Target, an L-fucosyltransferase from Ancylostoma, possibly one domain of it: MHLAQNRRYFEEYLPELRDIFQFSRATQEQGEQDLRNLNMSNASETMCIHVRRTDFQRFGLQTEWNGTVNAARSIATKRGLENYVIFGDDKEFMSSFAKELAQDISSGTQKKAFISTFSETTDFYLSSRICSALLLSAASSTFGWWLGFFARNQNGVYYYKSGRHMEKFRFLKNDFFL
Binder, a 68-residue minibinder and the first reference: MKKKEKEYLNEKARSFFKELRQLSPFFPNPDLIKKIIKIVEKADDEDDGESFNFFFIFLALEWRKKKK

Computed backbone of the complex, before any changes:
């Protein structure tokens, strides 16, 4: 029997970890300024998505794109979310993704879509501030993992896995081993 | 099979700690974070895929000592 399969050991220590990983005052102030610059209404009603172009290219760009769009729309509709915010490392790719999401009329209300052009630290703050749902499309991304750790709604964190998404109730249960 | 999974987890953990060192200054206790990273990396030199979990556990336990 091999132990490469690790149970999540630190769930009982989450209160301490949340305390340790509080944002500095400077980070909070910068994050609020950046959030205001997005000019979002109902910011807390946001479907957040993390995309990384290279992962899509590795596993089939069009298939992963379509699957991720469909998953994001499904989650947003199911949870009644009015906004999309895209995190990532390629602004052109993120803008294209946001543009397609903004065409979502399946809920009877057109949703608005935005991208983050901010620092990684601002993005972690934004995750904690606005992400009532978060879809992580790059399973191997440490940045994505931190977005999930900080997410406003820990019961709304999802991982995309080729053609579907997997709900994650706690950030630790499968975070590291996706 | 299991060896490849361990290698993946070890690479993931190393990447994670590298990024965390870069991010540590934006948290209130960067010296504590750096201290625990160093302890875990030293103890997990042969790493069996558990350094990620040990980092968080050790960090929380050290914090608990300080907070009463």
């Amino acid at each position: 029997m091999h132990l490469a399969q690790n149970r999540r050991y630190f769930e009982e220590y989450l209160p301490e970890l949340r305390d340790i990983f509080q944002f500095s005052r400077a980070t909070q102030e910068q994050g609020e300024q950046d959030l205001r610059n997005l000019n979002m209404s109902n910011a807390s009603e946001t479907m957040c998505i993390h995309v990384r172009r290279t992962d899509f290219q590795r596993f089939g760009l069009q298939t992963e794109w379509n699957g991720t769009v469909n998953a994001a729309r499904s989650i947003a509709t199911k949870r009644g979310l009015e906004n999309y915010v895209i995190f990532g490392d390629d602004k052109e790719f993120m803008s294209s993704f946001a543009k397609e999401l903004a065409q979502d009329i399946s809920s009877g209300t057109q949703k608005k879509a935005f991208i983050s052009t901010f620092s990684e630290t601002t993005d972690f703050y934004l995750s904690s501030r606005i992400c009532s749902a978060l879809l992580l499309s790059a399973a191997s991304s440490t940045f994505g993992w931190w977005l999930g750790f900080f997410a406003r709604n820990q019961n709304g964190v999802y991982y995309y896995k080729s053609g579907r998404h997997m709900e994650k109730f706690r950030f630790l249960k499968n975070d590291f081993f996706l | 099979m299991k060896k490849k999974e361990k290698e993946y987890l070890n690479e993931k953990a190393r990447s994670f700690f590298k990024e965390l060192r870069q991010l540590s200054p934006f948290f209130p206790n960067p010296d504590l974070i750096k201290k625990i990273i160093k302890i875990v990396e030293k103890a997990d030199d042969e790493d069996d895929g558990e350094s990620f979990n040990f980092f968080f556990i050790f960090l929380a336990l050290e914090w608990r000592k300080k907070k009463k």

The binding labels used here come from predicted interface quality, and no experiment stands behind them; the structures are computed too.

The site on the target is a largely greasy surface with a few polar spots. One helix offers Y9, F10, E16, L17, D19, I20 and F21, and the loop after it Q22, F23 and S24. Another helix brings E120, T121 and F124. Beyond the loop residues S140 and S141, a third brings T142, F143, W145, W146, F149 and F150. The binder is modelled as three helices. Its helix 1 runs along target S140, T142, W146 and F124, its F27 sits in a loop against target F21 and F150, and its helix 3 lies along the target's first helix, from Y9 to F21.

## L59W

Problem: Binder L59, on helix 3, packs on target I20 and F21. What happens when the much larger, aromatic tryptophan takes its place?

Solution: Predicted binding is strongly reduced, and the reference stays as it is. The model no longer places the binder reliably, so W59 has no contacts worth reading. A likely reason is size: the space beside I20 and F21 seems to suit leucine better than a bulky ring system.

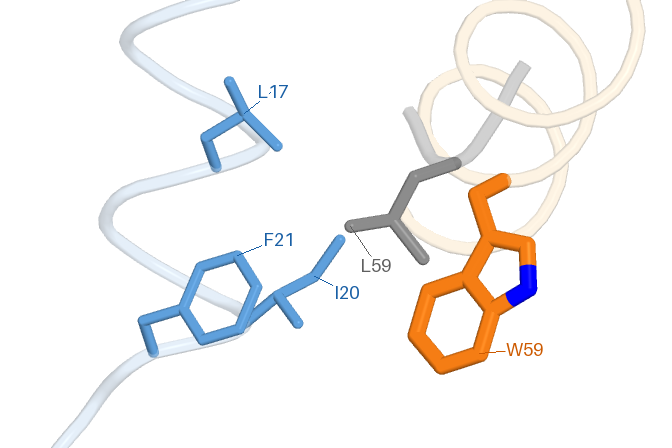
Close-up of L59W, with the old side chain gray, the new one orange and target residues L17, I20 and F21 blue. Throughout, dashed lines are the polar contacts of just the one model drawn; the discussion ignores those that don't recur across predictions.

## F27V

Problem: Binder F27 lies in the loop after helix 1, against target F21 and F150. Can the smaller valine hold this spot?

Solution: The replacement is expected to reduce affinity by a wide margin, so F27 stays. No trustworthy placement of the mutant emerges. Valine is greasy but small and has no ring, which probably leaves too little surface to cover two target phenylalanines.

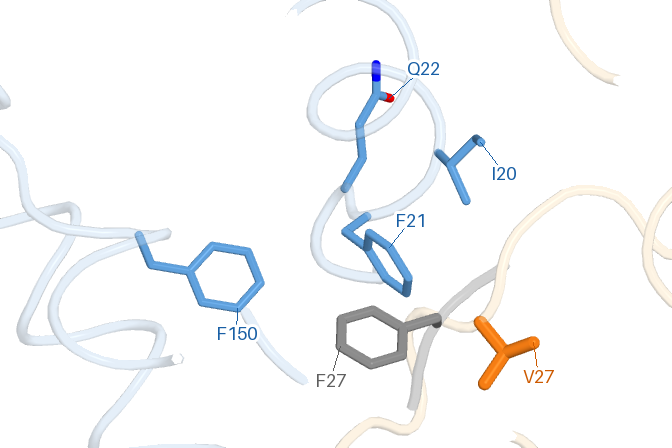
Close-up of F27V beside target residues I20, F21, Q22 and F150.

## F27Y + F56L

Problem: This mutant keeps a ring at F27 but adds a hydroxyl. It also trims F56, a helix 3 residue that packs on target F10, L17, F21, W145 and W146, to leucine. Does the pair hold?

Solution: It is heavily disfavored by the calculation, and neither replacement is kept. The predicted position of the binder becomes unreliable. Leucine offers less surface to the aromatic cluster around F56, and tyrosine brings a polar group to a greasy spot; either could contribute, but the pair cannot say which matters more.

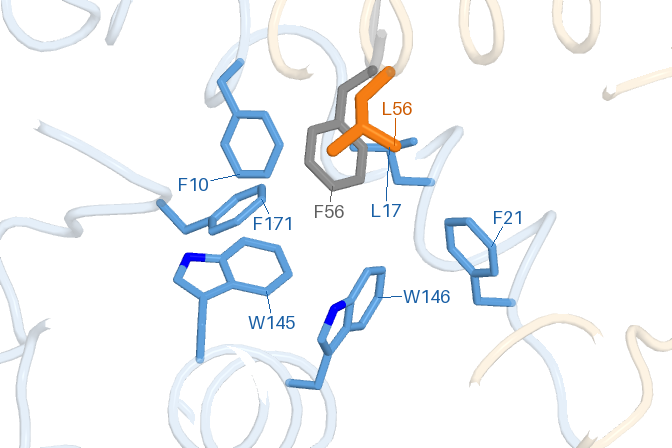
Close-up of F56L beside target residues F10, L17, F21, W145, W146 and F171.

## W63Y

Problem: Binder W63, near the end of helix 3, packs on target E16, D19 and I20 and hydrogen-bonds to D19. Can tyrosine do the same work?

Solution: Predicted binding is improved, and W63Y is carried forward in the new reference. Y63 keeps every one of those contacts, including the hydrogen bond to D19. The whole pose shifts, and elsewhere binder L9 reaches target H2, S15 hydrogen-bonds to T142 and L23 packs on W146. Tyrosine, smaller but still aromatic and polar at its tip, plausibly fits this mixed patch with less bulk.

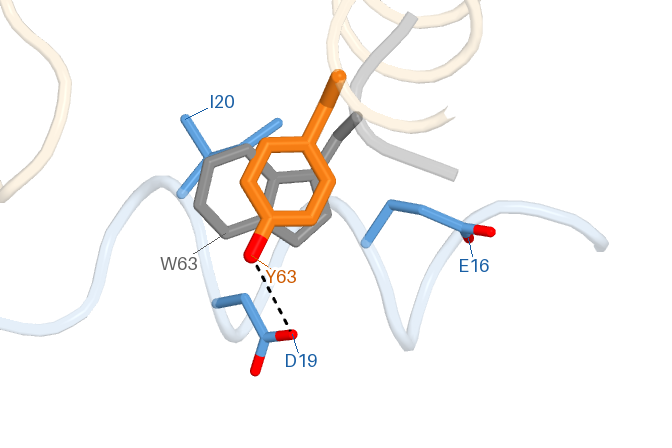
Close-up of W63Y beside target residues E16, D19 and I20.

## L23N + A60G

Problem: In the reference, helix 1 residue L23 packs on target F124 and W146, while helix 3 residue A60 packs on target Y13. What if they become asparagine and glycine?

Solution: The pair is computed to be highly unfavorable, and the reference is unchanged. The model loses a dependable pose. Asparagine is polar where L23 meets two aromatic rings, and glycine removes the small side chain facing Y13. Both are reasonable suspects, though their shares cannot be separated.

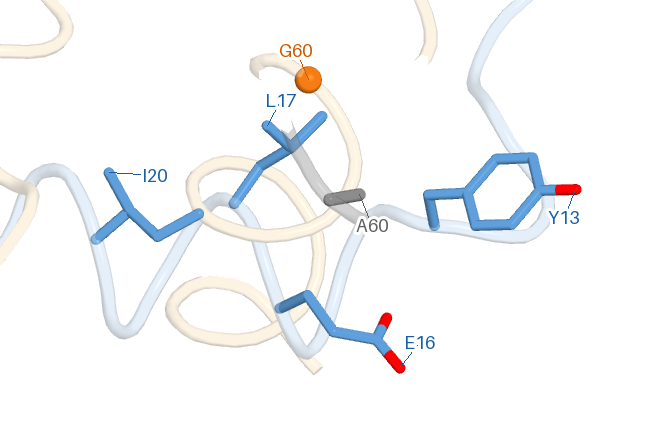
Close-up of A60G, the mutant laid onto the earlier pose, beside target residues Y13, E16, L17 and I20.

## F54D

Problem: Binder F54, on helix 3, has no steady contact with the target. Is it therefore free to become a charged aspartate?

Solution: No; predicted binding is reduced, and F54 remains. D54 does not touch the target either, yet the pose shifts. Binder L9, L23 and L32 lose target H2, W146 and I20, while I33 gains F21 and F52 gains F10 and W145. Direct contacts do not explain the result. Perhaps a charge in place of a large greasy side chain upsets the binder itself.

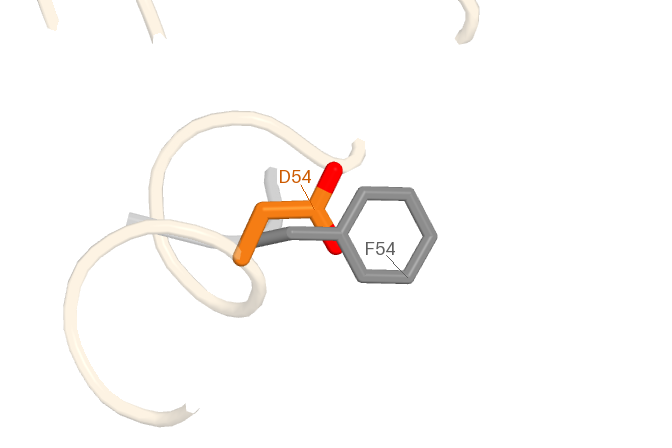
Close-up of F54D, where no target residue is close enough to be drawn.

## K12F + N53E

Problem: Binder K12, on helix 1, hydrogen-bonds to the backbone of target S140. N53, on helix 3, packs on target L3 and hydrogen-bonds to its backbone. What do phenylalanine and glutamate do instead?

Solution: This mutant is favored by the calculation, and both replacements join W63Y in the reference. F12 gives up the bond to S140 and packs on target T142 and W145. E53 drops L3 and only grazes H2. Elsewhere F27 gains Q22 and F56 gains W146, while L23 loses W146. An aromatic side chain beside W145 is an appealing explanation, but the two replacements are never separated.

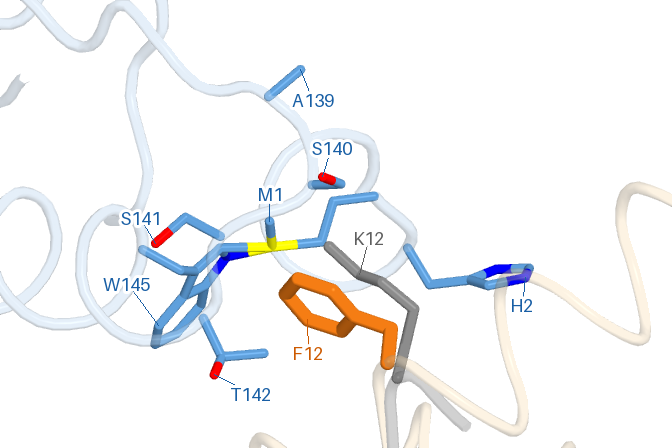
Close-up of K12F beside target residues M1, H2, A139, S140, S141, T142 and W145.

## E19L + I36T

Problem: Binder E19, on helix 1, sits uncomfortably near the like-charged target E120, but hydrogen-bonds to T142 and to the backbone of F143 and packs on T142, F143 and W146. I36, on helix 2, has no steady target contact. Does leucine at 19, with threonine at 36, help?

Solution: The mutant is expected to reduce affinity, so both original residues stay. L19 packs on target F124, F143 and W146 but cannot make the two side-chain hydrogen bonds. Their loss may outweigh the relief from E120, though I36T could also contribute.

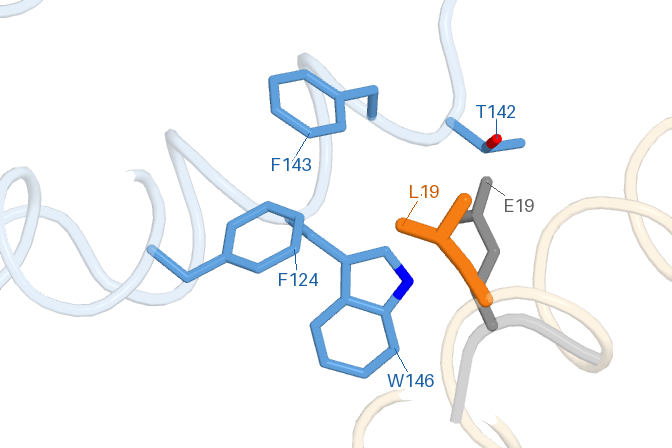
Close-up of E19L beside target residues F124, T142, F143 and W146.

## F26A

Problem: Binder F26, at the end of helix 1, packs on target T121, and its backbone bonds to that of S24. How much does the ring matter if the backbone can still bond?

Solution: Enough that its removal is computed to be unfavorable; F26 is retained. The backbone of A26 still bonds to S24 and also reaches T27, but the packing on T121 is gone. Binder S15, E19 and F27 also lose contacts with target T142, W146 and Q22. The lost greasy surface is the likely cost.

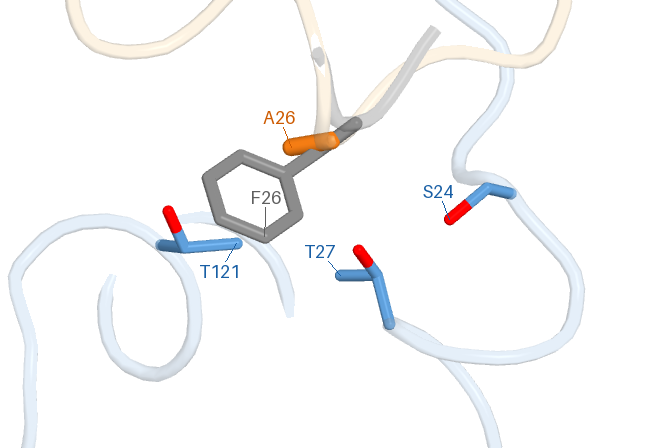
Close-up of F26A beside target residues S24, T27 and T121.

## F52E

Problem: Binder F52, on helix 3, has no steady target contact in the reference. Could glutamate find a charged partner?

Solution: It does, forming a salt bridge with target K173, yet predicted binding is reduced and F52 stays. Binder E19 loses W146 and L32 loses I20, while L20 gains F21. The new charge pair apparently does not repay what a large greasy residue provides, but the contacts leave the reason open.

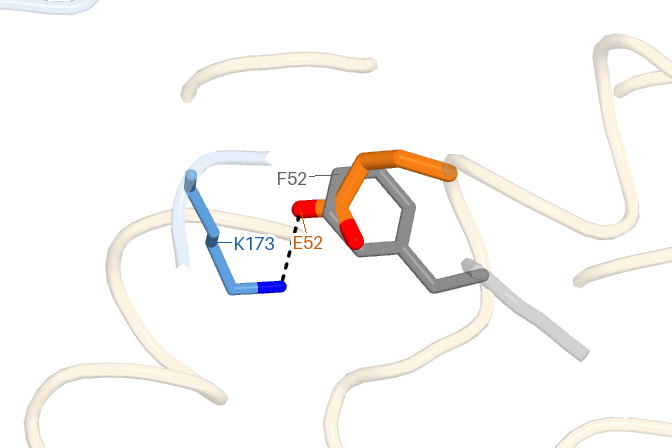
Close-up of F52E, the old binder laid onto the new pose, beside target residue K173.

## P28K

Problem: Binder P28, in the loop, only brushes target D19, I20 and Q22. Does a long, charged lysine improve on it?

Solution: It is disfavored by the calculation, and P28 is kept, even though K28 packs on target Q22 and hydrogen-bonds to it through both side chain and backbone. F26 gains a backbone bond to T27 and I33 gains F21, but F27 loses Q22. One possibility is that lysine lacks proline's stiffness in the loop; the contact list alone does not account for the drop.

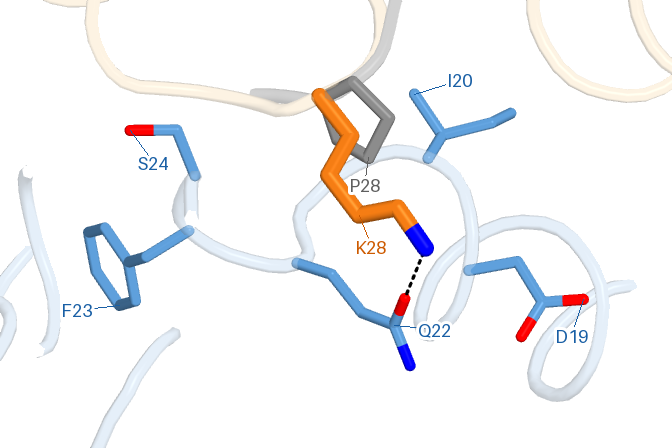
Close-up of P28K beside target residues D19, I20, Q22, F23 and S24.

## I33L

Problem: Binder I33, on helix 2, packs on target I20. Is leucine, equally greasy and of the same size, an even exchange?

Solution: Far from it: predicted binding is strongly reduced, and I33 stays. L33 packs on target F21 instead of I20. Binder F27, L32 and F56 lose Q22, I20 and W146, while P28 gains Q22. Since greasiness and size barely change, the different branching of the side chain is the likeliest culprit.

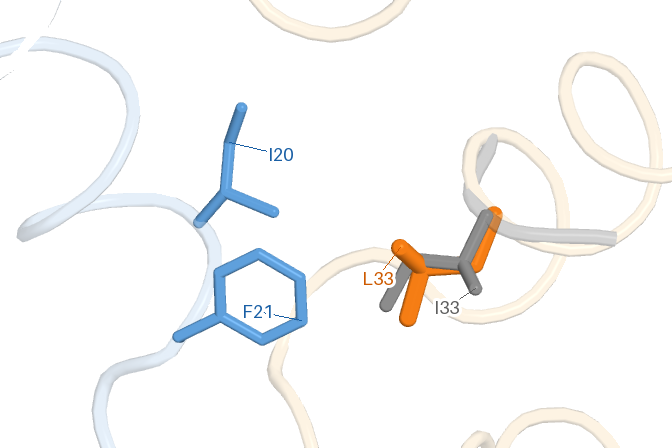
Close-up of I33L beside target residues I20 and F21.

## P25G

Problem: Binder P25, near the end of helix 1, has no steady target contact. Does swapping it for glycine matter?

Solution: The replacement is expected to reduce affinity, so P25 remains. G25 makes no steady contact either, but binder S15, E19 and F27 lose target T142, W146 and Q22, while I33 gains F21 and F52 gains W145. Glycine is far more flexible than proline, which may loosen the neighboring segments.

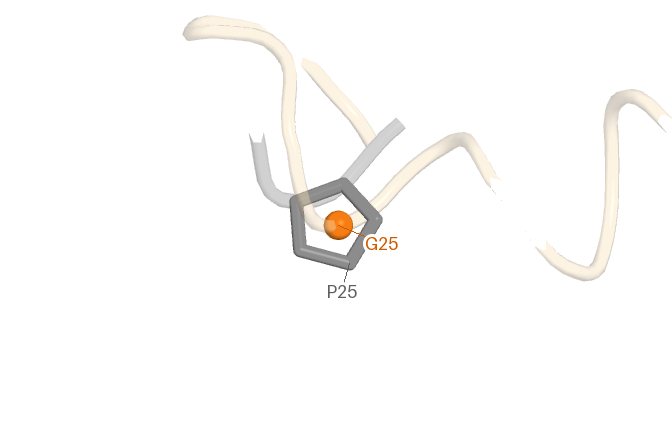
Close-up of P25G, where no target residue is close enough to be drawn.

## F27I + L59E

Problem: In the reference, binder F27 packs on target F21, Q22, F23 and F150, and L59 packs on I20 and F21. What follows from isoleucine at 27 and glutamate at 59?

Solution: The mutant is computed to be very unfavorable, and neither replacement is kept. No dependable pose remains. Isoleucine lacks the ring, and glutamate puts a charge against greasy I20 and F21. Each is a plausible fault, but they are tried only together.

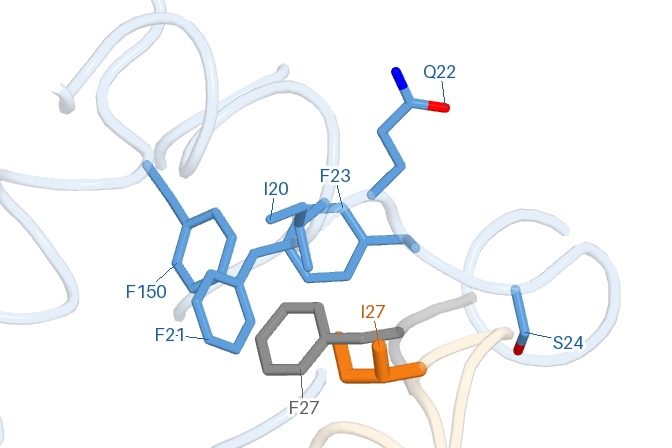
Close-up of F27I beside target residues I20, F21, Q22, F23, S24 and F150.

## E19L + P28K

Problem: Leucine at E19 and lysine at P28 now come together. Can new bonds to target Q22 offset the loss of E19's bonds to T142 and F143?

Solution: Predicted binding is reduced, and the reference stands. K28 again bonds to Q22, but L19 only skims target E120, F124, T142, F143 and W146. Binder S15, F27 and L32 lose T142, Q22 and I20; F26 gains T27 and I33 gains F21. Losing the polar bonds at 19 probably hurts, although P28K is also unfavorable by itself.

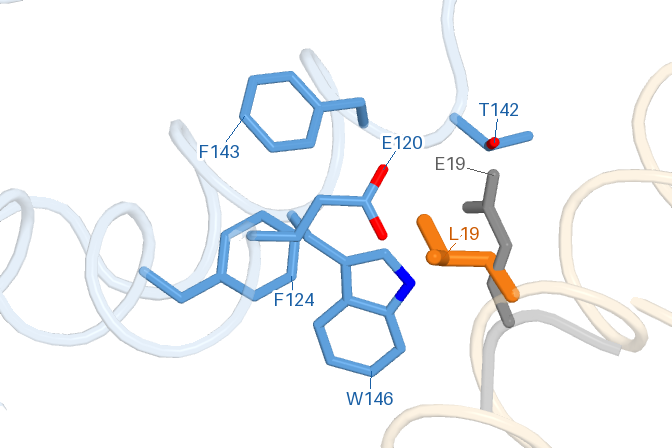
Close-up of E19L beside target residues E120, F124, T142, F143 and W146.

## L20W

Problem: Binder L20, on helix 1, packs on target W146. Would a tryptophan make more of this aromatic neighborhood?

Solution: The calculation disfavors it heavily, and L20 stays. The model cannot settle on a position for the binder. Extra aromatic surface is probably no help if the side chain is too large for the space.

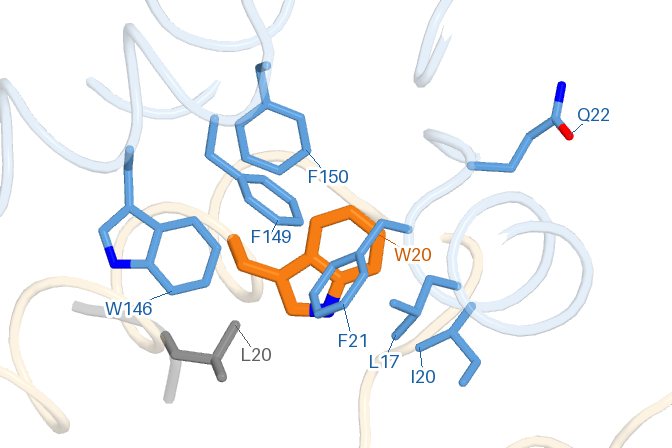
Close-up of L20W, the mutant laid onto the earlier pose, beside target residues L17, I20, F21, Q22, W146, F149 and F150.

## E19D

Problem: Aspartate keeps the charge of binder E19 on a shorter side chain. Is the charge enough?

Solution: Apparently not, as the replacement is expected to reduce affinity and E19 is retained. D19 of the binder still hydrogen-bonds to target T142 and to the backbone of F143, but no longer packs on T142, F143 or W146. Binder F56 also loses W146. The shorter reach likely costs the packing.

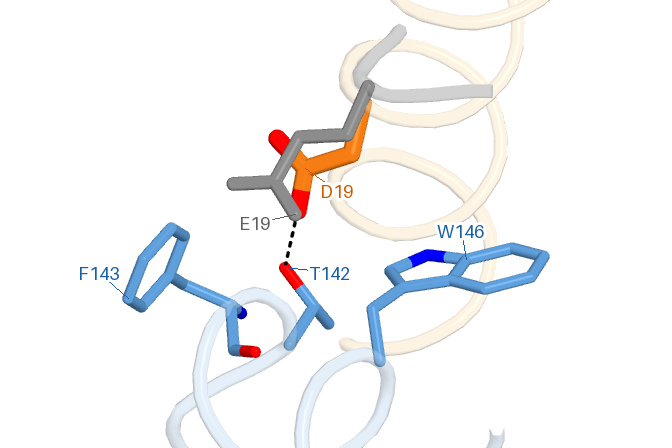
Close-up of E19D beside target residues T142, F143 and W146.

## The final design

The best design is the reference carrying K12F, N53E and W63Y, with predicted binding far better than at the start.

Final binder: MKKKEKEYLNEFARSFFKELRQLSPFFPNPDLIKKIIKIVEKADDEDDGESFEFFFIFLALEYRKKKK

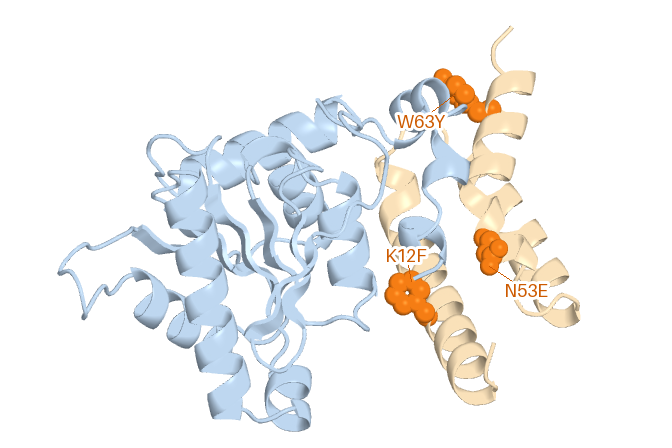
The whole final complex, target pale blue and binder pale orange, with the side chains that differ from the start as orange spheres.

## What this target wants from a binder

The predictions favor a well-fitted greasy core. Binder F27 and F56 face the target's aromatic cluster, including F21; every mutant that changes F27 fails badly, while F56 is tested only alongside F27. L20 and L59 favor leucine over tryptophan, and I33 favors its own shape over leucine's. F26 earns its ring beside T121. L23 probably needs to stay greasy, though it is changed only together with A60.

Polar groups pay where they also fit. Y63 combines packing with a hydrogen bond to target D19, and E19 combines packing with bonds to T142 and F143, despite nearby E120. Phenylalanine at 12, beside T142 and W145, looks helpful, but it arrives with N53E.

What to avoid is oversized rings in filled spaces, and polar contacts counted as gains in themselves: F52E and P28K both add them and are still predicted to be worse. Residues that hardly touch the target, such as P25 and F54, are not free to change either.